Engineer: What is the target here?

Analyst: It is a protein annotated as a eukaryotic protein kinase, from the cyanobacterium Crocosphaera watsonii, and the stretch modelled may be only one domain of it. Everything we discuss, structures and rankings alike, is a model's prediction; none of it has been measured at the bench.

Target sequence: MKNANLNEAYLGYANLNGADLRGANLCGANLNYANLQRANLCGVDLNGARITEAQLSVAKTNWRTVMPSGKEVFGKVFPVL

Engineer: And the binder we begin with is a 92-residue minibinder.

Starting design: SPKTREEFLKDLAEEMTDVSVRALDAFLKRNKEKIKKVDENLDKIADGFHNYIVEDIKKDKSIELSEEDLKKLQKYFRKRFKKRAKELIKNQ

Folding the sequences together gives this model.
């Protein structure tokens, strides 16, 4: 599933435990209630994805990962906002 | 011919810019009232993204960067990021 184009895909309730999603485009995708435990989201585009902070916290991400709302990184980058 | 160190750092800066501009775009779409404050602080924001990315690179040891590399990378990234950030803000 590396580098997959899953733009606006419906993945609600999906079991993605341990999935290798590196470099996938999940922009606008619905990940509500998906199991992302131990999933590799390095380099994934999550812009506009429906996903919670709790789901993100149990997955692997890196600087190449584009976060859903931007505030997840922006709070660290420019905290005055 | 092989990629020079300089070409590698510029390519990295471009990738860092692409990711950082996407993060900025995501943020501004949900916080349009913050556009002016972001626009007024682009140097500080660029440095923040640079430091965030470099710390992450150091943690996973994916790329080795000397102190000289880091200075060049920051310069290349700041220039590229600010240009694209201003374009992004103009189109909001």
């Amino acid at each position: 599933m590396k580098n997959a184009n899953l733009n606006e895909a419906y993945l609600g309730y999906a079991n993605l435990n341990g999935a290798d999603l590196r470099g996938a485009n999940l922009c606008g995708a619905n990940l509500n209630y998906a199991n992302l435990q131990r999933a590799n989201l390095c380099g994934v585009d999550l812009n506009g994805a429906r996903i919670t902070e709790a789901q993100l916290s149990v997955a692997k991400t890196n600087w190449r990962t584009v976060m859903p709302s931007g505030k997840e990184v922006f709070g660290k980058v420019f905290p005055v906002l | 011919s092989p990629k020079t160190r300089e070409e590698f750092l510029k390519d990295l800066a471009e990738e860092m810019t692409d990711v950082s501009v996407r993060a900025l775009d995501a943020f501004l779409k949900r916080n349009k009232e913050k556009i002016k404050k972001v626009d007024e602080n682009l140097d500080k924001i660029a440095d923040g993204f640079h430091n965030y990315i470099v710390e992450d690179i150091k943690k996973d040891k994916s790329i080795e960067l000397s102190e000289e590399d880091l200075k060049k990378l920051q310069k290349y990234f700041r220039k590229r990021f600010k240009k694209r950030a201003k374009e992004l803000i103009k189109n909001q």

Engineer: Where does it sit on the target?

Analyst: On the target's C-terminal part. W63 and R64 lie in a loop, with V66 to G70 following. Then comes a helix carrying K71, V73, F74, K76 and V77, and after it F78, V80 and L81. D45 and N47 sit on a nearby loop. The binder lays two helices across this. From helix 1, L12, M16 and V19 pack on W63, E15 pairs with R64, R22 pairs with D45, and F27 reaches G70, K71, F74 and L81. From helix 2, I45 and F49 cover the greasy face around F74, while Y52, I53 and I57 return to W63.

Engineer: The first mutant carries two changes, E to N at position 15 and K to R at position 44. What were those residues doing?

Analyst: E15, on helix 1, packs on the target's W63 and R64 and forms a salt bridge with R64. K44, on helix 2, packs on F78. The mutant ranks far worse than the starting design, which stays the incumbent. The model settles on no clear placement for either new side chain, so there are no contacts to compare. N has no charge to offer R64, which may matter, but the two changes can't be separated.

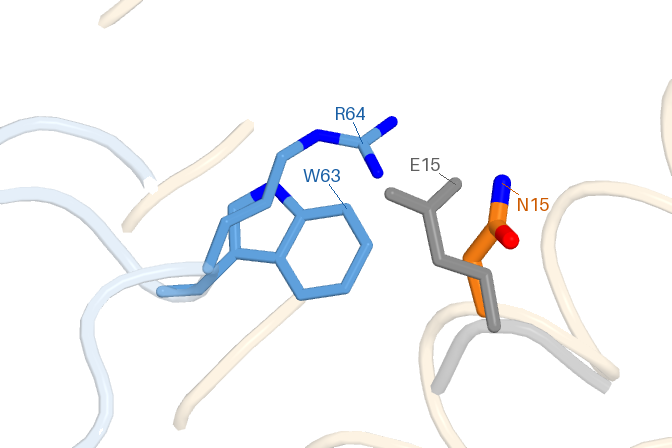
E to N at position 15, with the old side chain in gray, the new one in orange and the target's W63 and R64 in blue. Dashes in these pictures mark polar contacts in a single prediction; the text goes by what most predictions agree on, which may be fewer bonds.

Engineer: Next is a single change, A to T at position 23.

Analyst: A23 is on helix 1, and its small side chain only grazes the target's V66 and G70. This mutant ranks better and becomes the incumbent. T23 now packs on G70 and V73. The likely reason is size: T is a little larger than A and fills space that A left open.

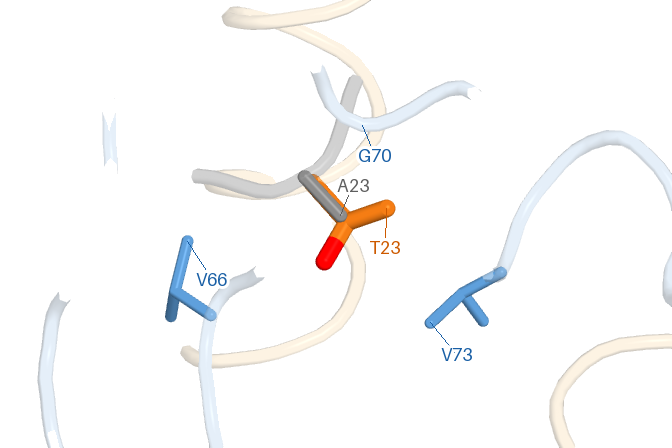
A to T at position 23, beside the target's V66, G70 and V73.

Engineer: On that background, E to V at position 15 together with A to H at position 26?

Analyst: E15 still holds R64 by its salt bridge and packs on W63. A26, further along helix 1, has only slight contact with the target's N47, S69 and G70. The model makes this pair much less likely to bind, so the incumbent stands. V15 keeps W63 but loses R64. H26 gains a hydrogen bond to N47 and packs on N47 and S69, while the binder's R30 loses its own bond to N47 and V38 comes away from F74. An uncharged V can't pair with R64, a plausible part of the cost.

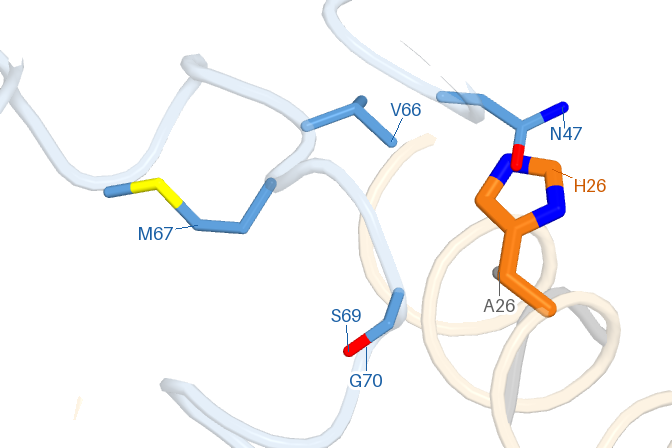
A to H at position 26, near the target's N47, V66, M67, S69 and G70.

Engineer: Then R to F at position 22 with Y to W at position 52.

Analyst: R22, on helix 1, makes a salt bridge with the target's D45 and packs on V66. Y52, on helix 2, packs on W63 and V73. Together the changes rank far worse, and the incumbent is kept. W52 holds both of its predecessor's contacts, but F22 finds no steady partner, and R30 again loses N47. F has no charge to answer D45, so the loss at 22 is the more visible one, though the pair was only tried together.

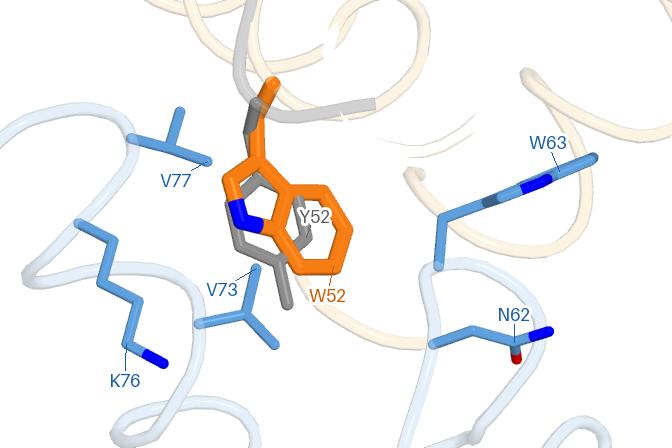
Y to W at position 52, with the target's N62, W63, V73, K76 and V77.

Engineer: What about E to D at position 15 and K to F at position 34?

Analyst: E15 has the R64 salt bridge and the W63 contact already described. K34, at the start of helix 2, packs on the target's L81 and hydrogen-bonds to its backbone. This mutant ranks better and is the new incumbent. D15 keeps the salt bridge but no longer packs on W63. F34 still packs on L81 without the hydrogen bond. On paper contacts are lost, so they don't explain the gain. A greasy F may simply suit greasy L81 better than a charged K, but which change helps is unresolved.

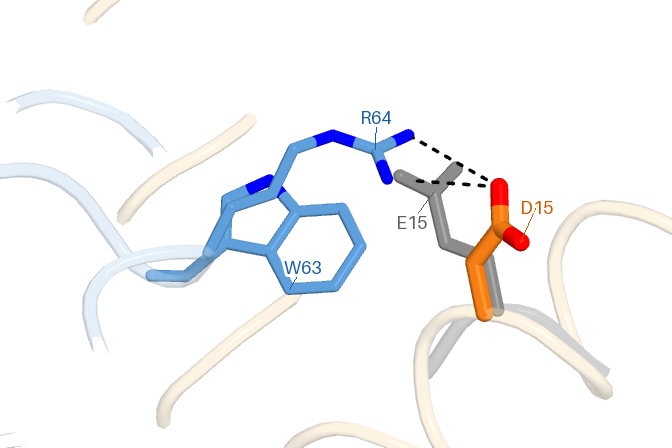
E to D at position 15, facing the target's W63 and R64.

Engineer: Now A to E at position 26 and R to H at position 30, both on helix 1.

Analyst: A26 makes only light contact. R30 hydrogen-bonds to the target's N47 and packs on S69. The double mutant ranks far worse, and the incumbent holds. E26 takes up a hydrogen bond to N47 and packs on N47 and S69, but H30 has no lasting contact. The shorter H may not reach what R did, so one N47 bond replaces another and R30's packing goes.

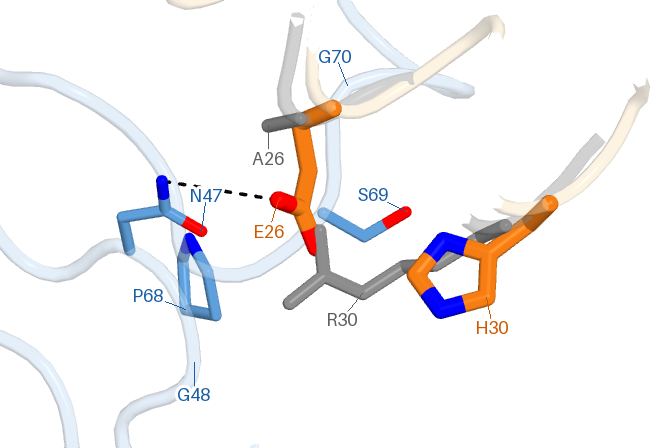
A to E at position 26 and R to H at position 30, near the target's N47, G48, P68, S69 and G70.

Engineer: Helix 2 next: I to Y at position 45, I to Q at position 53.

Analyst: I45 packs on the target's F74 and F78, and I53 on W63. The model rates this mutant far less likely to bind, and the incumbent remains. Y45 keeps both phenylalanines and adds L81, and Q53 still touches W63. Nearby, though, the binder's V38 loses F74 and N41 loses F78. Both changes put polar groups into a greasy area, which is a reasonable suspect for the drop.

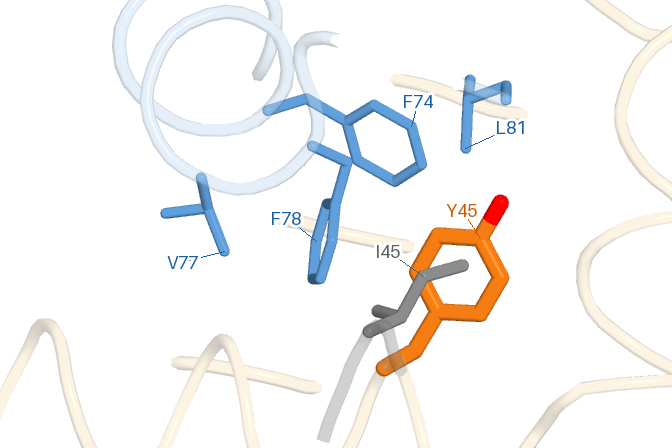
I to Y at position 45, with the target's F74, V77, F78 and L81.

Engineer: And D to T at position 15 with G to A at position 48?

Analyst: D15 packs on and salt-bridges the target's R64. G48, on helix 2, barely meets V77. The result ranks far worse, leaving the incumbent in place. T15 turns to W63 and gives up R64, while A48 now packs on V77. T is uncharged, so the salt bridge can't survive, but the extra bulk at 48 could also be to blame.

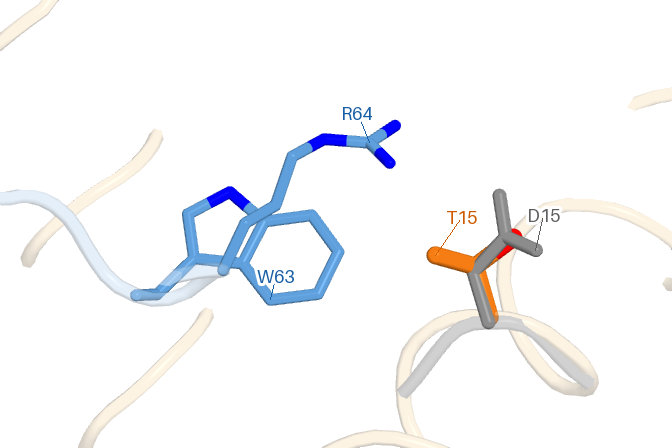
D to T at position 15, with the target's W63 and R64.

Engineer: L to I at position 24, plus A to E at position 26 again.

Analyst: L24, on helix 1, packs on the target's F74, and A26 is the same light neighbor of N47, S69 and G70. This pair falls well below the incumbent, which carries on. I24 still packs on F74. E26 bonds to N47 and packs on N47 and S69, but R30 loses its N47 bond. That swap gains little, yet the contacts don't account for so large a drop.

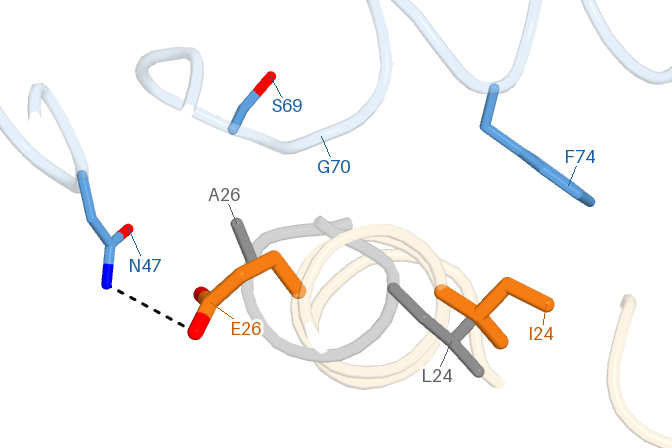
A to E at position 26 and L to I at position 24, near the target's N47, S69, G70 and F74.

Engineer: V to E at position 19 and T to W at position 23?

Analyst: V19 packs on the target's W63 and R64 from helix 1, and T23 packs on G70 and V73. By the model this mutant is much less likely to bind, so the incumbent stays. E19 keeps both contacts, W23 spreads over T65, V66, M67, G70 and V73, and the binder's K37 gains a hydrogen bond to the backbone of V80. More contact, lower rank: the list doesn't explain it. A charge placed against W63 is one possible cost.

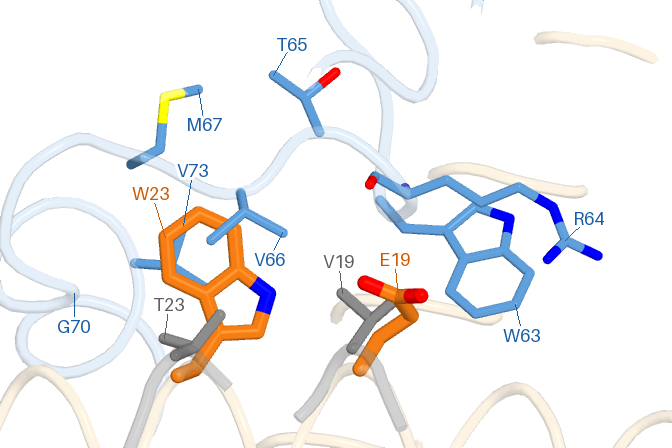
T to W at position 23 and V to E at position 19, with the target's W63, R64, T65, V66, M67, G70 and V73.

Engineer: Here is a change on its own: F to Q at position 49.

Analyst: F49 is on helix 2 and packs on the target's F74 and V77. Replacing it ranks far worse, and the incumbent is unchanged. Q49 only skims V73, F74 and V77. Neighbors shift too: V38 trades F74 for F78, N41 loses F78 and Y52 loses V77, while T23 picks up F74 and D56 picks up N62. With nothing else altered, the drop belongs to this change, and a polar side chain on a greasy patch is the likely reason.

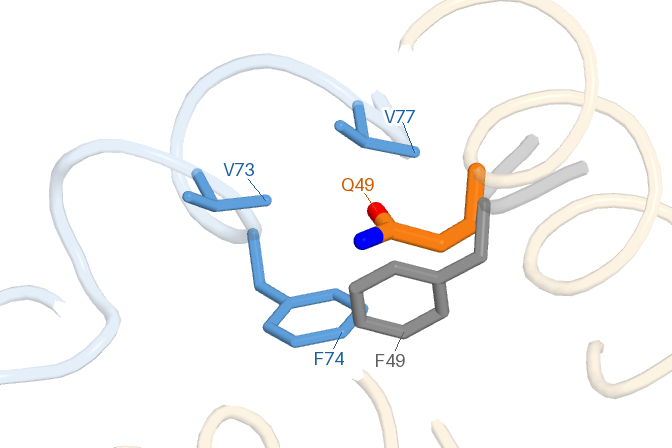
F to Q at position 49, with the target's V73, F74 and V77.

Engineer: Another single change, D to Y at position 15.

Analyst: D15 holds the target's R64 through packing and a salt bridge. The mutant ranks worse, though not drastically, and doesn't displace the incumbent. Y15 packs on W63 and R64 and hydrogen-bonds to R64. So contact is kept but the negative charge is gone, which probably costs more than the ring returns.

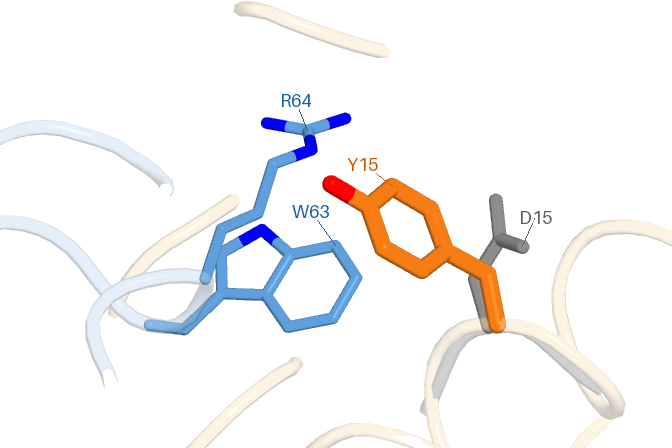
D to Y at position 15, with the target's W63 and R64.

Engineer: F to Y at position 49 with Y to K at position 52?

Analyst: F49 packs on the target's F74 and V77; Y52, one turn along helix 2, packs on W63, V73 and V77. The pair ranks far worse, and the incumbent continues. Y49 touches V73 and V77 but not F74. K52 hardly meets K76 and V77, and D56 loses its hydrogen bond to the backbone of W63. K52 has no ring to set against W63 and brings a positive charge near K76, a poor match.

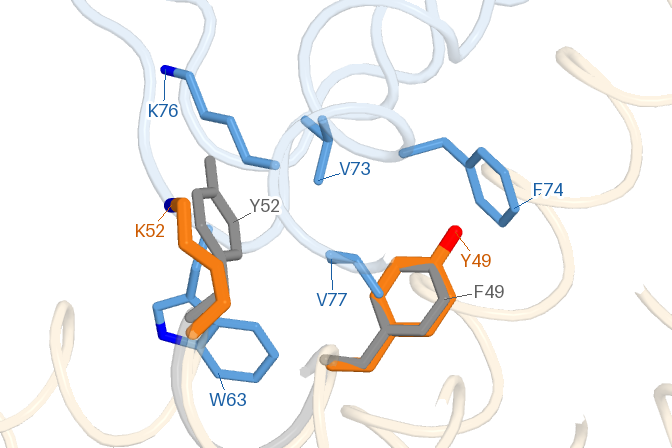
F to Y at position 49 and Y to K at position 52, with the target's W63, V73, F74, K76 and V77.

Engineer: D back to E at position 15, and I to V at position 45.

Analyst: D15 salt-bridges the target's R64, and I45 packs on F74 and F78. This mutant ranks worse, by a moderate margin, so the incumbent stays. E15 keeps the salt bridge and regains W63, V45 keeps both phenylalanines, and Y52 exchanges V77 for K76. The contacts give no clear reason. V is smaller than I and may fill the greasy patch less well, but the share of each change is unknown.

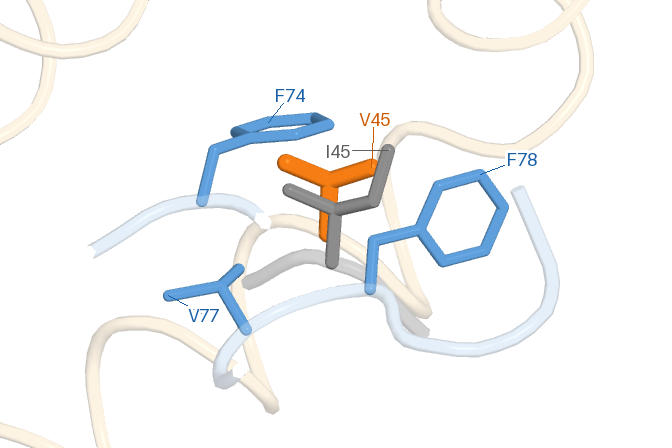
I to V at position 45, with the target's F74, V77 and F78.

Engineer: D to W at position 15 and T to Y at position 23?

Analyst: D15 has its R64 salt bridge, and T23 packs on the target's G70 and V73. The combination ranks far worse, and the incumbent is retained. The model can't place either new side chain with confidence, so no contacts can be read. Both are far bulkier, and W15 lacks the charge for R64; either could contribute.

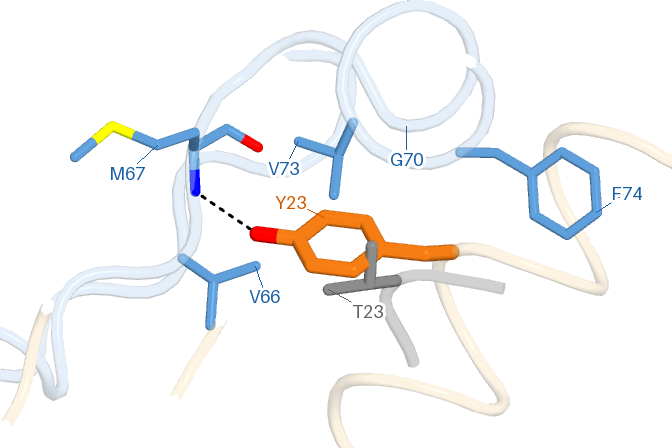
T to Y at position 23, near the target's V66, M67, G70, V73 and F74.

Engineer: Y to L at position 52, alone.

Analyst: Y52 packs on the target's W63, V73 and V77. Its replacement ranks worse, a plain loss rather than a large one, and the incumbent stands. L52 packs only on K76. L is greasy but has no aromatic ring and is smaller than Y, which may be why it doesn't cover the same ground.

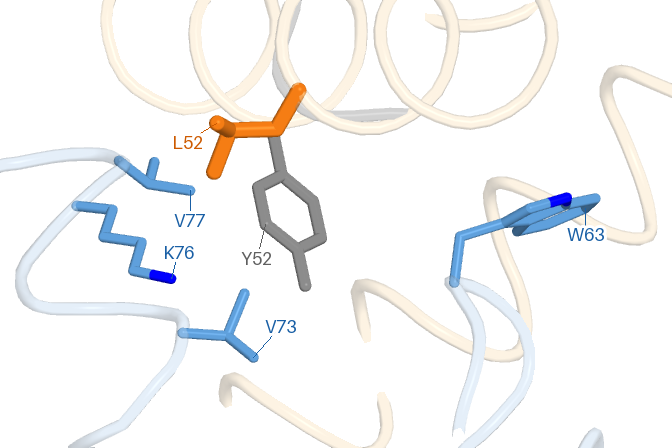
Y to L at position 52, with the target's W63, V73, K76 and V77.

Engineer: D to W at position 15 again, now with A to H at position 26.

Analyst: D15 pairs with the target's R64, and A26 sits lightly by N47, S69 and G70. By the model this is much less likely to bind, and the incumbent is kept. Neither new side chain gets a trustworthy position. Losing the charge opposite R64 is again a fair suspicion, but not an isolated one.

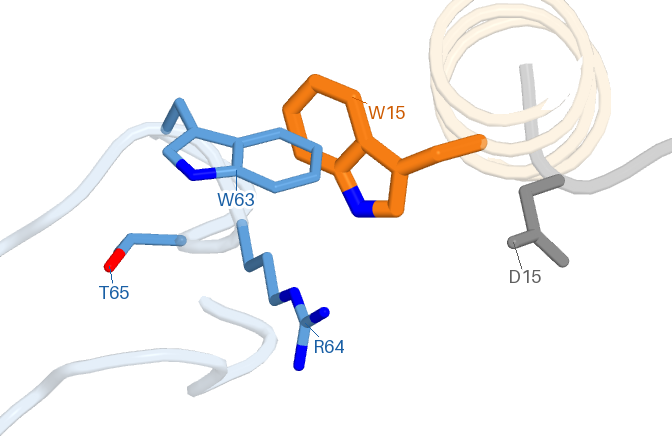
D to W at position 15, with the target's W63, R64 and T65.

Engineer: And G to T at position 48, by itself?

Analyst: G48 barely meets the target's V77. The mutant ranks far worse, and the incumbent is not replaced. T48 does pack on V77, R30 gains a hydrogen bond to the backbone of P68, and F49 gains V73. In return F49 and Y52 both lose V77, and V38 loses F74. The added bulk probably crowds a tight spot and disturbs its neighbors.

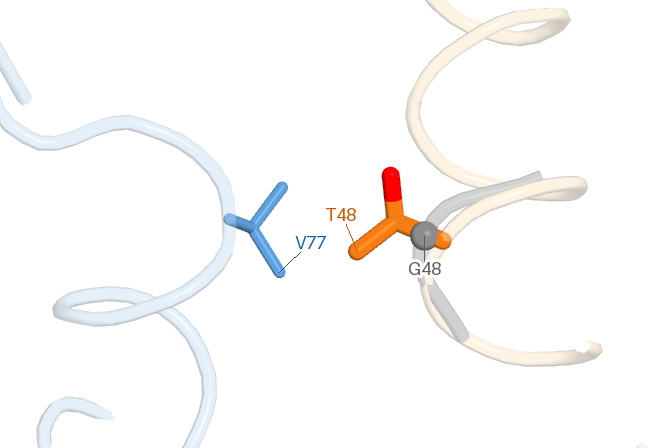
G to T at position 48, beside the target's V77.

Engineer: So which design is best overall?

Analyst: The one with D at 15, T at 23 and F at 34. It is predicted to rank far better than the starting design, and the model is confident of its interface.

Final design: SPKTREEFLKDLAEDMTDVSVRTLDAFLKRNKEFIKKVDENLDKIADGFHNYIVEDIKKDKSIELSEEDLKKLQKYFRKRFKKRAKELIKNQ

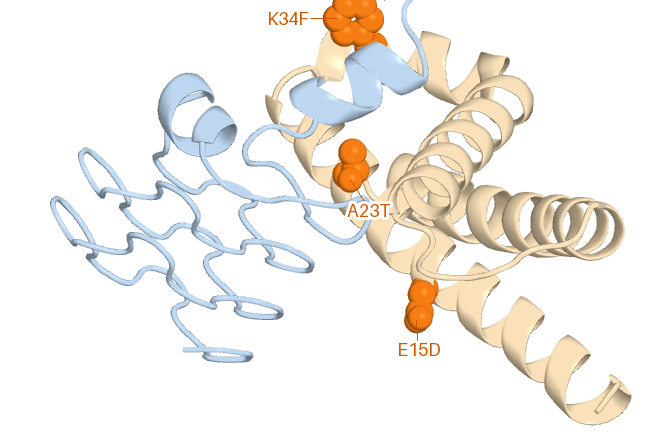
The whole final complex, with the target in pale blue, the binder in pale orange and the side chains that differ from the start as orange spheres.

Engineer: What does this target want from a binder?

Analyst: The predictions favor a negative charge at position 15 to hold the target's R64. D and E both keep that salt bridge, and every uncharged replacement ranks lower, though only Y was tried alone. They favor an aromatic at 49, where Q alone is costly, with F the best seen, and Y at 52, where L alone loses W63. Greasy side chains at 19, 24, 45 and 53 suit W63 and the F74 and F78 patch, but changes there were only tried in pairs.

Engineer: And the smaller or charged positions?

Analyst: At 23, T is favored over A; W and Y did badly, but in company. At 48, G is favored, since T alone is costly. A26 is best left small as far as we can tell, because E and H both came with other changes. R at 22 and 30 appears to serve D45 and N47, again without a clean test, and F at 34 arrived alongside D15, so its own worth is open.

Engineer: What should a designer avoid?

Analyst: By these predictions, avoid losing the charge opposite R64, putting polar groups on the greasy helix face, and adding bulk where the helices run close to the target. And don't judge by contacts alone: several mutants gain them and still rank lower.